The target is Immunity protein 50 from Actinomycetes.

Target sequence: MHERSVLAIEFPLRMDRQFQLWSYQVSHRVLLLRSNITRDATSRVDLMFRSVSAMELRSRYEWISVDLASDSRREQLSSLGVEVAAGAHLFSIESAFPGAGYVVAGSFYYAEDDMDYGQPSSIDHPELAHRQISSGEFG

Starting nanobody, numbered sequentially along the chain: QLQLVESGGGLVQAGGSMRLSCAASRNADILGYGWHRQAPGKQRELVAKITRYVTLYADSVKGRFTISRDNTKNTVYLQMNSLKVEDTAVYYCAALERESRRQYWGQGTQVTVSS

Nothing here is measured in a lab: both the structures and the effects of the mutations are computational predictions.

The first variant is L31→T/Y53→K. In the starting binder, L31 in CDR1 rests against target I133, while Y53 in CDR2 lies against target M15, R17 and E112 and hydrogen-bonds to R17. Computed binding goes down sharply, and no reliable pose emerges. Lysine may be repelled by target R17, and threonine offers I133 less hydrophobic surface, but either mutation could be responsible.

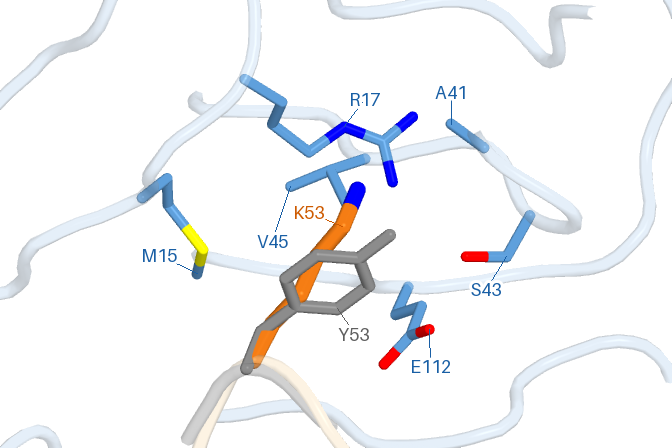
Y53→K near target M15, R17 and E112, with the old side chain in gray, the new one in orange and target residues in blue. Each close-up shows one of several predicted models, with close polar atoms joined by dashes; the description keeps to bonds found in a majority of the models.

Again from the starting design comes R52→K/Q103→E. R52 in CDR2 only grazes target D40, and Q103 in CDR3 has no consistent partner. Predicted binding is improved, making this variant the incumbent. K52 hydrogen-bonds to the backbone of target D40, which may help. E103 sits near target E3, a pairing of like charges that offers no explanation for the gain.

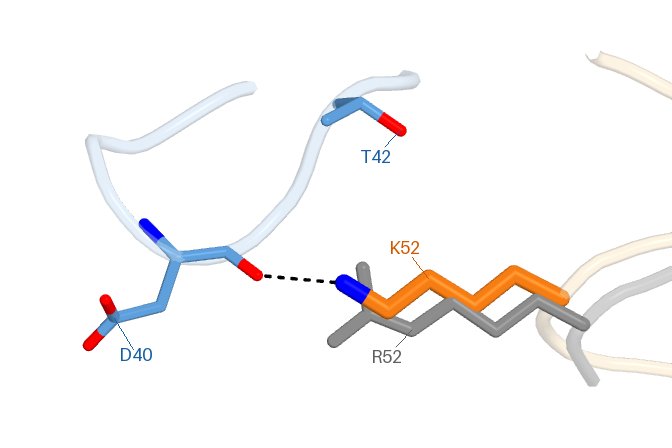
R52→K beside target D40 and T42.

K52→T/L56→W replaces that lysine along with a CDR2 leucine nestled against target L7, Y110 and S135. Predicted binding is greatly reduced. The binder can no longer be placed with confidence; plausibly tryptophan is too bulky for the leucine's space, and threonine may be too short to reach target D40.

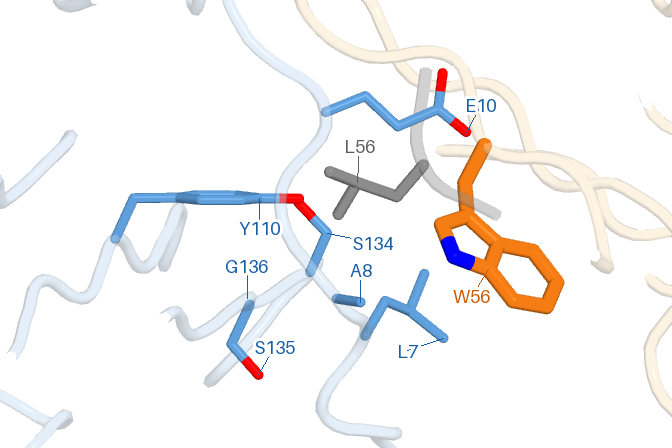
L56→W among target L7, Y110 and S135.

L31→I/L56→A/E103→K reshapes the side chain on target I133, trims the one on target L7, Y110 and S135, and reverses the charge near target E3. Computed binding goes far down, leaving no trustworthy pose. Alanine probably gives up useful hydrophobic contact, and any attraction between K103 and target E3 fails to rescue the combination.

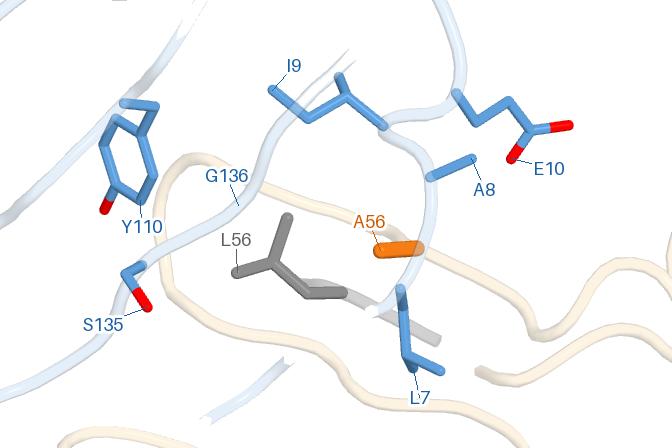
L56→A with target L7, I9, Y110 and S135.

E103→L changes only the glutamate that sits near target E3. The result is a large reduction in predicted binding, with the pose unresolved. Removing an apparent repulsion might be expected to help, so the contacts don't explain this. Position 103 may instead influence how CDR3 is arranged.

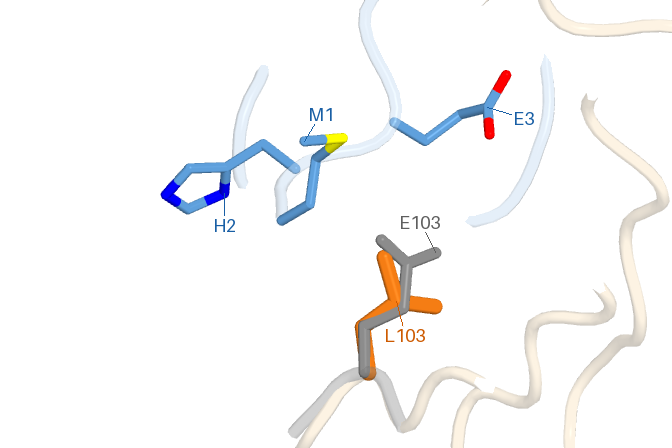
E103→L near target M1, H2 and E3.

In R101→Y/E103→A, the same glutamate becomes alanine, and tyrosine replaces the CDR3 arginine that forms a salt bridge with target D114. Computed binding goes down. With the placement uncertain, tyrosine's contacts can't be judged, though the previous variant makes the loss of E103 a reasonable suspect.

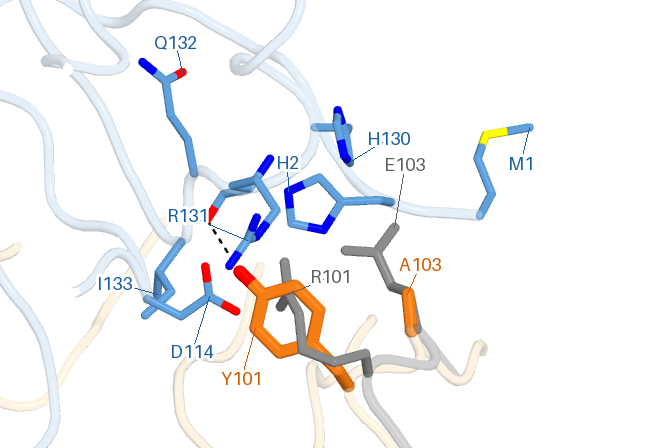
R101→Y/E103→A with target H2, D114, R131 and I133.

T51→V/Y53→L takes two hydroxyls out of CDR2. T51 hydrogen-bonds to target E112, while Y53 touches that glutamate and hydrogen-bonds to target R17. Predicted binding is heavily reduced, and there is no dependable complex to inspect. Neither new side chain can hydrogen-bond, which probably suits this charged patch poorly.

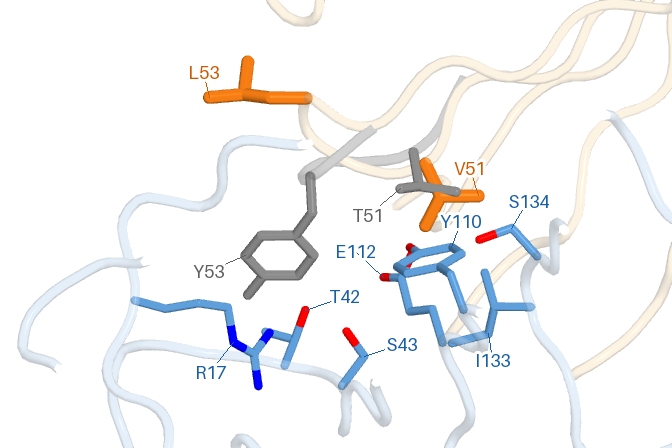
T51→V/Y53→L near target R17, E112 and S134.

K49→R/Y53→L/R101→G spans CDR2 and CDR3. K49 hydrogen-bonds to the backbone of target I133 and leans on S134, Y53 engages target R17 and E112, and R101 pairs with target D114. Here predicted binding is reduced. R49 still touches target S134 and L53 still meets target R17 and E112, but their hydrogen bonds are gone, and G101 makes no lasting contact. Any of these losses could contribute.

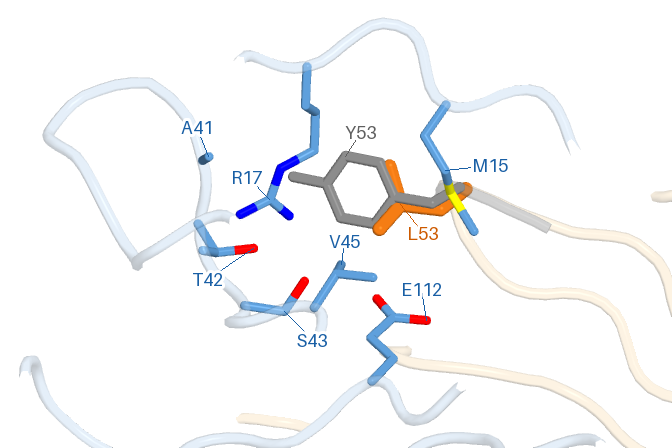
Y53→L with target M15, R17, V45 and E112.

K52→N puts a shorter, neutral side chain in place of the lysine bonded to the backbone of target D40. Predicted binding is essentially unchanged, so the incumbent keeps K52. N52 hydrogen-bonds to target T42 instead, suggesting that one polar contact can stand in for another. Elsewhere, binder H36 gains a hydrogen bond to target E3 and T51 meets target I133, while Y53 loses its bond to target R17.

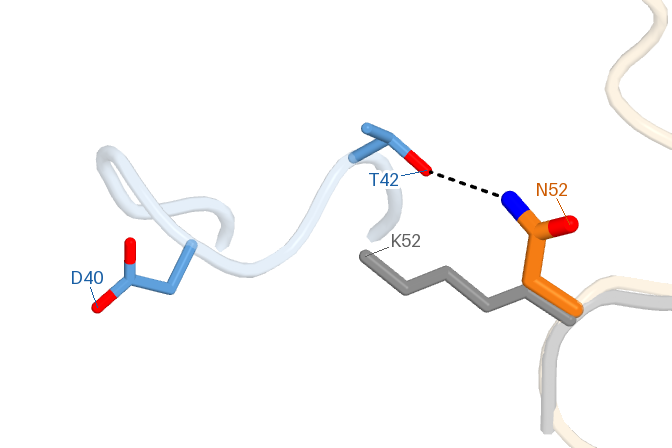
K52→N beside target D40 and T42.

T51→G/R98→L/E103→Q removes the hydroxyl bonded to target E112, replaces a CDR3 arginine lying against target T42, and restores the original glutamine near target E3. Computed binding goes down steeply, with no convincing pose. Glycine forfeits the side-chain hydrogen bond and may loosen CDR2, but its share of the damage is unknown.

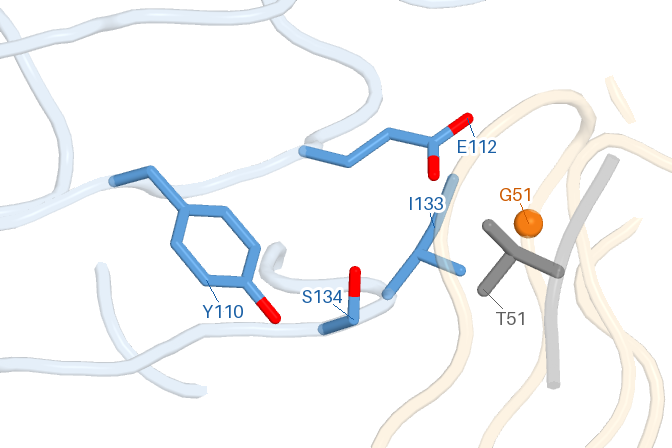
T51→G near target Y110, E112, I133 and S134.

R101→G/E103→Q combines that same reversion near target E3 with removal of the side chain bridging to target D114. Predicted binding is much reduced, and the binder's position is uncertain. G101 still allowed a defined pose in the earlier triple mutant that kept E103. That hints again that the glutamate matters, although the two variants also differ in CDR2.

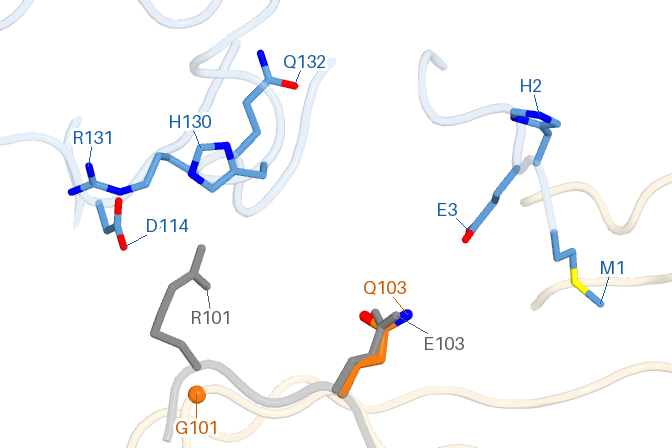
R101→G/E103→Q with target E3, D114 and R131.

R101→F, on its own, trades the salt bridge with target D114 for an aromatic ring. Computed binding goes up, and F101 joins K52 and E103 in the incumbent. The ring stays against target D114 and also reaches R131 and I133. Broader packing apparently outweighs the lost charge pair, and removing a positive charge near target R131 may help too.

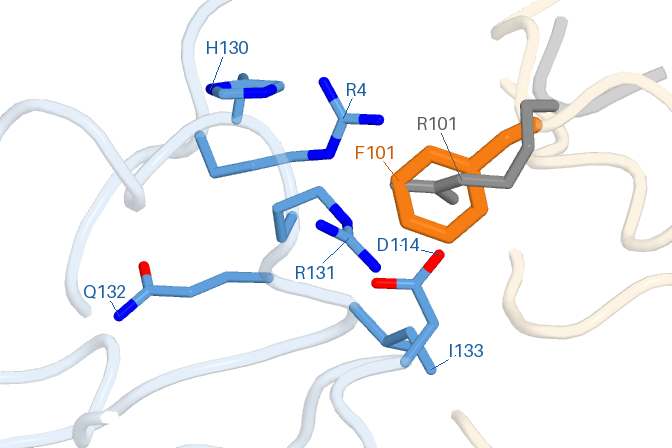
R101→F among target D114, R131 and I133.

L31→M/Y53→Q alters the leucine on target I133 and the tyrosine on target R17 and E112. Predicted binding holds about level, and neither mutation is carried forward. M31 keeps the contact with target I133, while Q53 hydrogen-bonds to target R17 and touches V45 and E112. Each seems to preserve the relevant chemistry: hydrophobic at 31, neutral and hydrogen-bonding at 53.

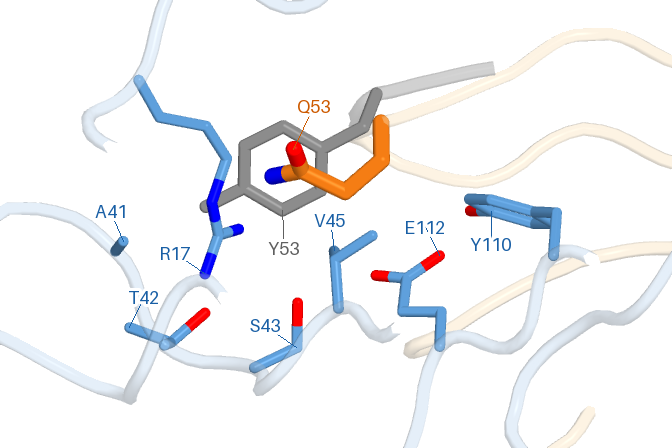
Y53→Q with target R17, V45 and E112.

Y53→E/L96→G/R98→D changes that tyrosine again, together with two CDR3 residues: L96, which sits on target I133, and R98, which touches target T42. Computed binding goes down a long way, and no clear pose remains. Although E53 could pair with target R17, it would also neighbour the target's acidic E112. Lost hydrophobic contact at 96 and the charge reversal at 98 are also plausible causes.

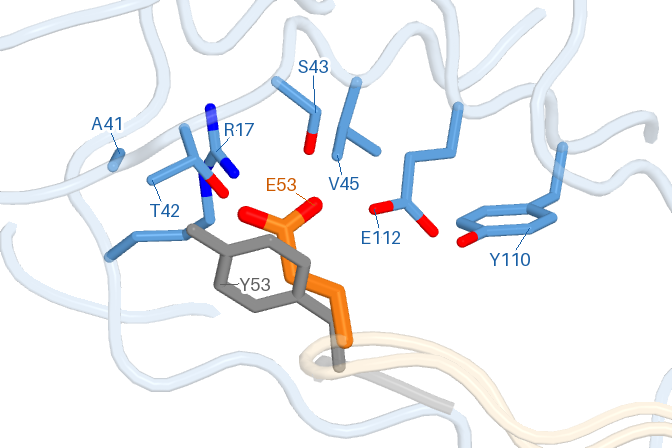
Y53→E near target R17, V45 and E112.

Y57→F/E97→L involves a CDR2 tyrosine that just brushes target L7, A8 and E10, and a CDR3 glutamate with no persistent target contact. Predicted binding is improved, and both mutations enter the incumbent. F57 lies against target E10 and forms a backbone-to-backbone hydrogen bond with target A8. Binder L56 picks up contact with target S135, while framework L46 loses target S5. Dropping the hydroxyl may let CDR2 settle closer, though an indirect effect of L97 can't be excluded.

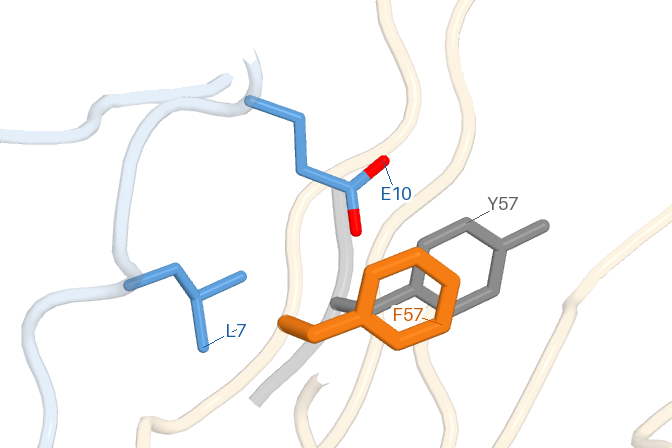
Y57→F beside target L7 and E10.

G32→A/T51→S/T55→S adds a methyl group in CDR1 and removes two in CDR2. G32 has no regular partner, T51 hydrogen-bonds to target E112, and T55 skims target E10. Computed binding goes up, so all three are kept. S51 bonds to both target E112 and S134, A32 lightly touches target I133, and S55 has no stable contact. The smaller serine may position its hydroxyl more freely, but no variant isolates that effect.

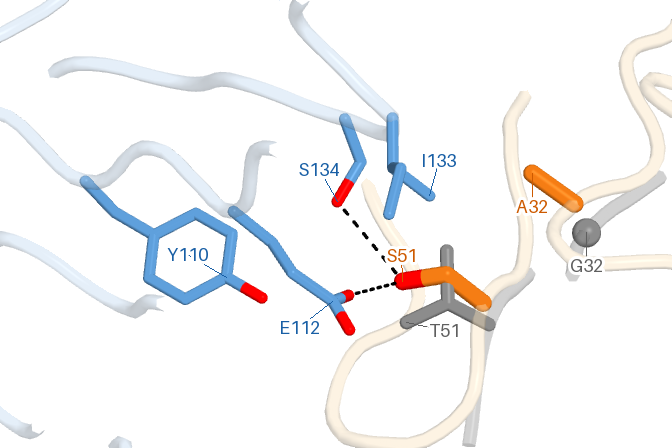
T51→S and G32→A with target E112, I133 and S134.

That variant is the best overall, with predicted binding greatly improved over the start and a confidently modelled interface. It carries G32→A/T51→S/R52→K/T55→S/Y57→F/E97→L/R101→F/Q103→E.

Final sequence: QLQLVESGGGLVQAGGSMRLSCAASRNADILAYGWHRQAPGKQRELVAKISKYVSLFADSVKGRFTISRDNTKNTVYLQMNSLKVEDTAVYYCAALLRESFREYWGQGTQVTVSS

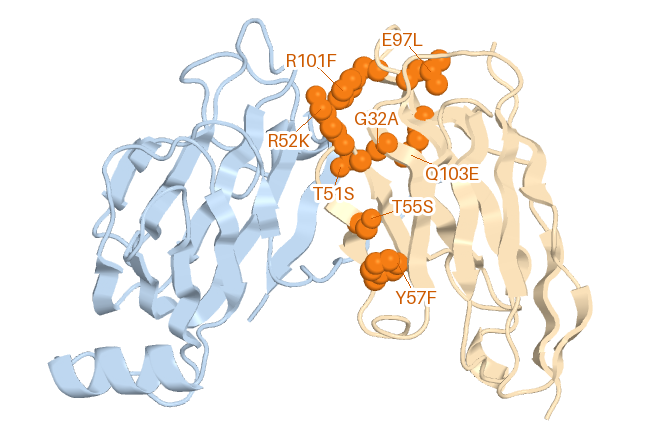
The whole final complex, with the target in pale blue, the binder in pale orange and side chains that differ from the start as orange spheres.

Against this target, the predictions favor hydrophobic side chains around target I133, supplied by binder L31, L96 and F101. Methionine appears tolerated at 31, and phenylalanine at 101 is the one gain traced to a single mutation. They also favor keeping binder L56 against target L7, I9, S135 and G136, with F57 alongside target A8 and E10.

For the polar contacts, the predictions favor lysine at binder 49 for the backbone of target I133, a small hydroxyl at 51 for target E112 and S134, and lysine or asparagine at 52 for target D40 or T42. Binder 53 does best with a neutral hydrogen-bonding residue, tyrosine or glutamine, facing target R17. Glutamate is favored at binder 103, for reasons the contacts don't reveal.

The clearest thing to avoid in the binder is leucine at 103. Charged residues or leucine at 53, valine or glycine at 51, tryptophan or alanine at 56, and glycine at 96 or 101 also accompany reduced predicted binding, though each appears only alongside other mutations.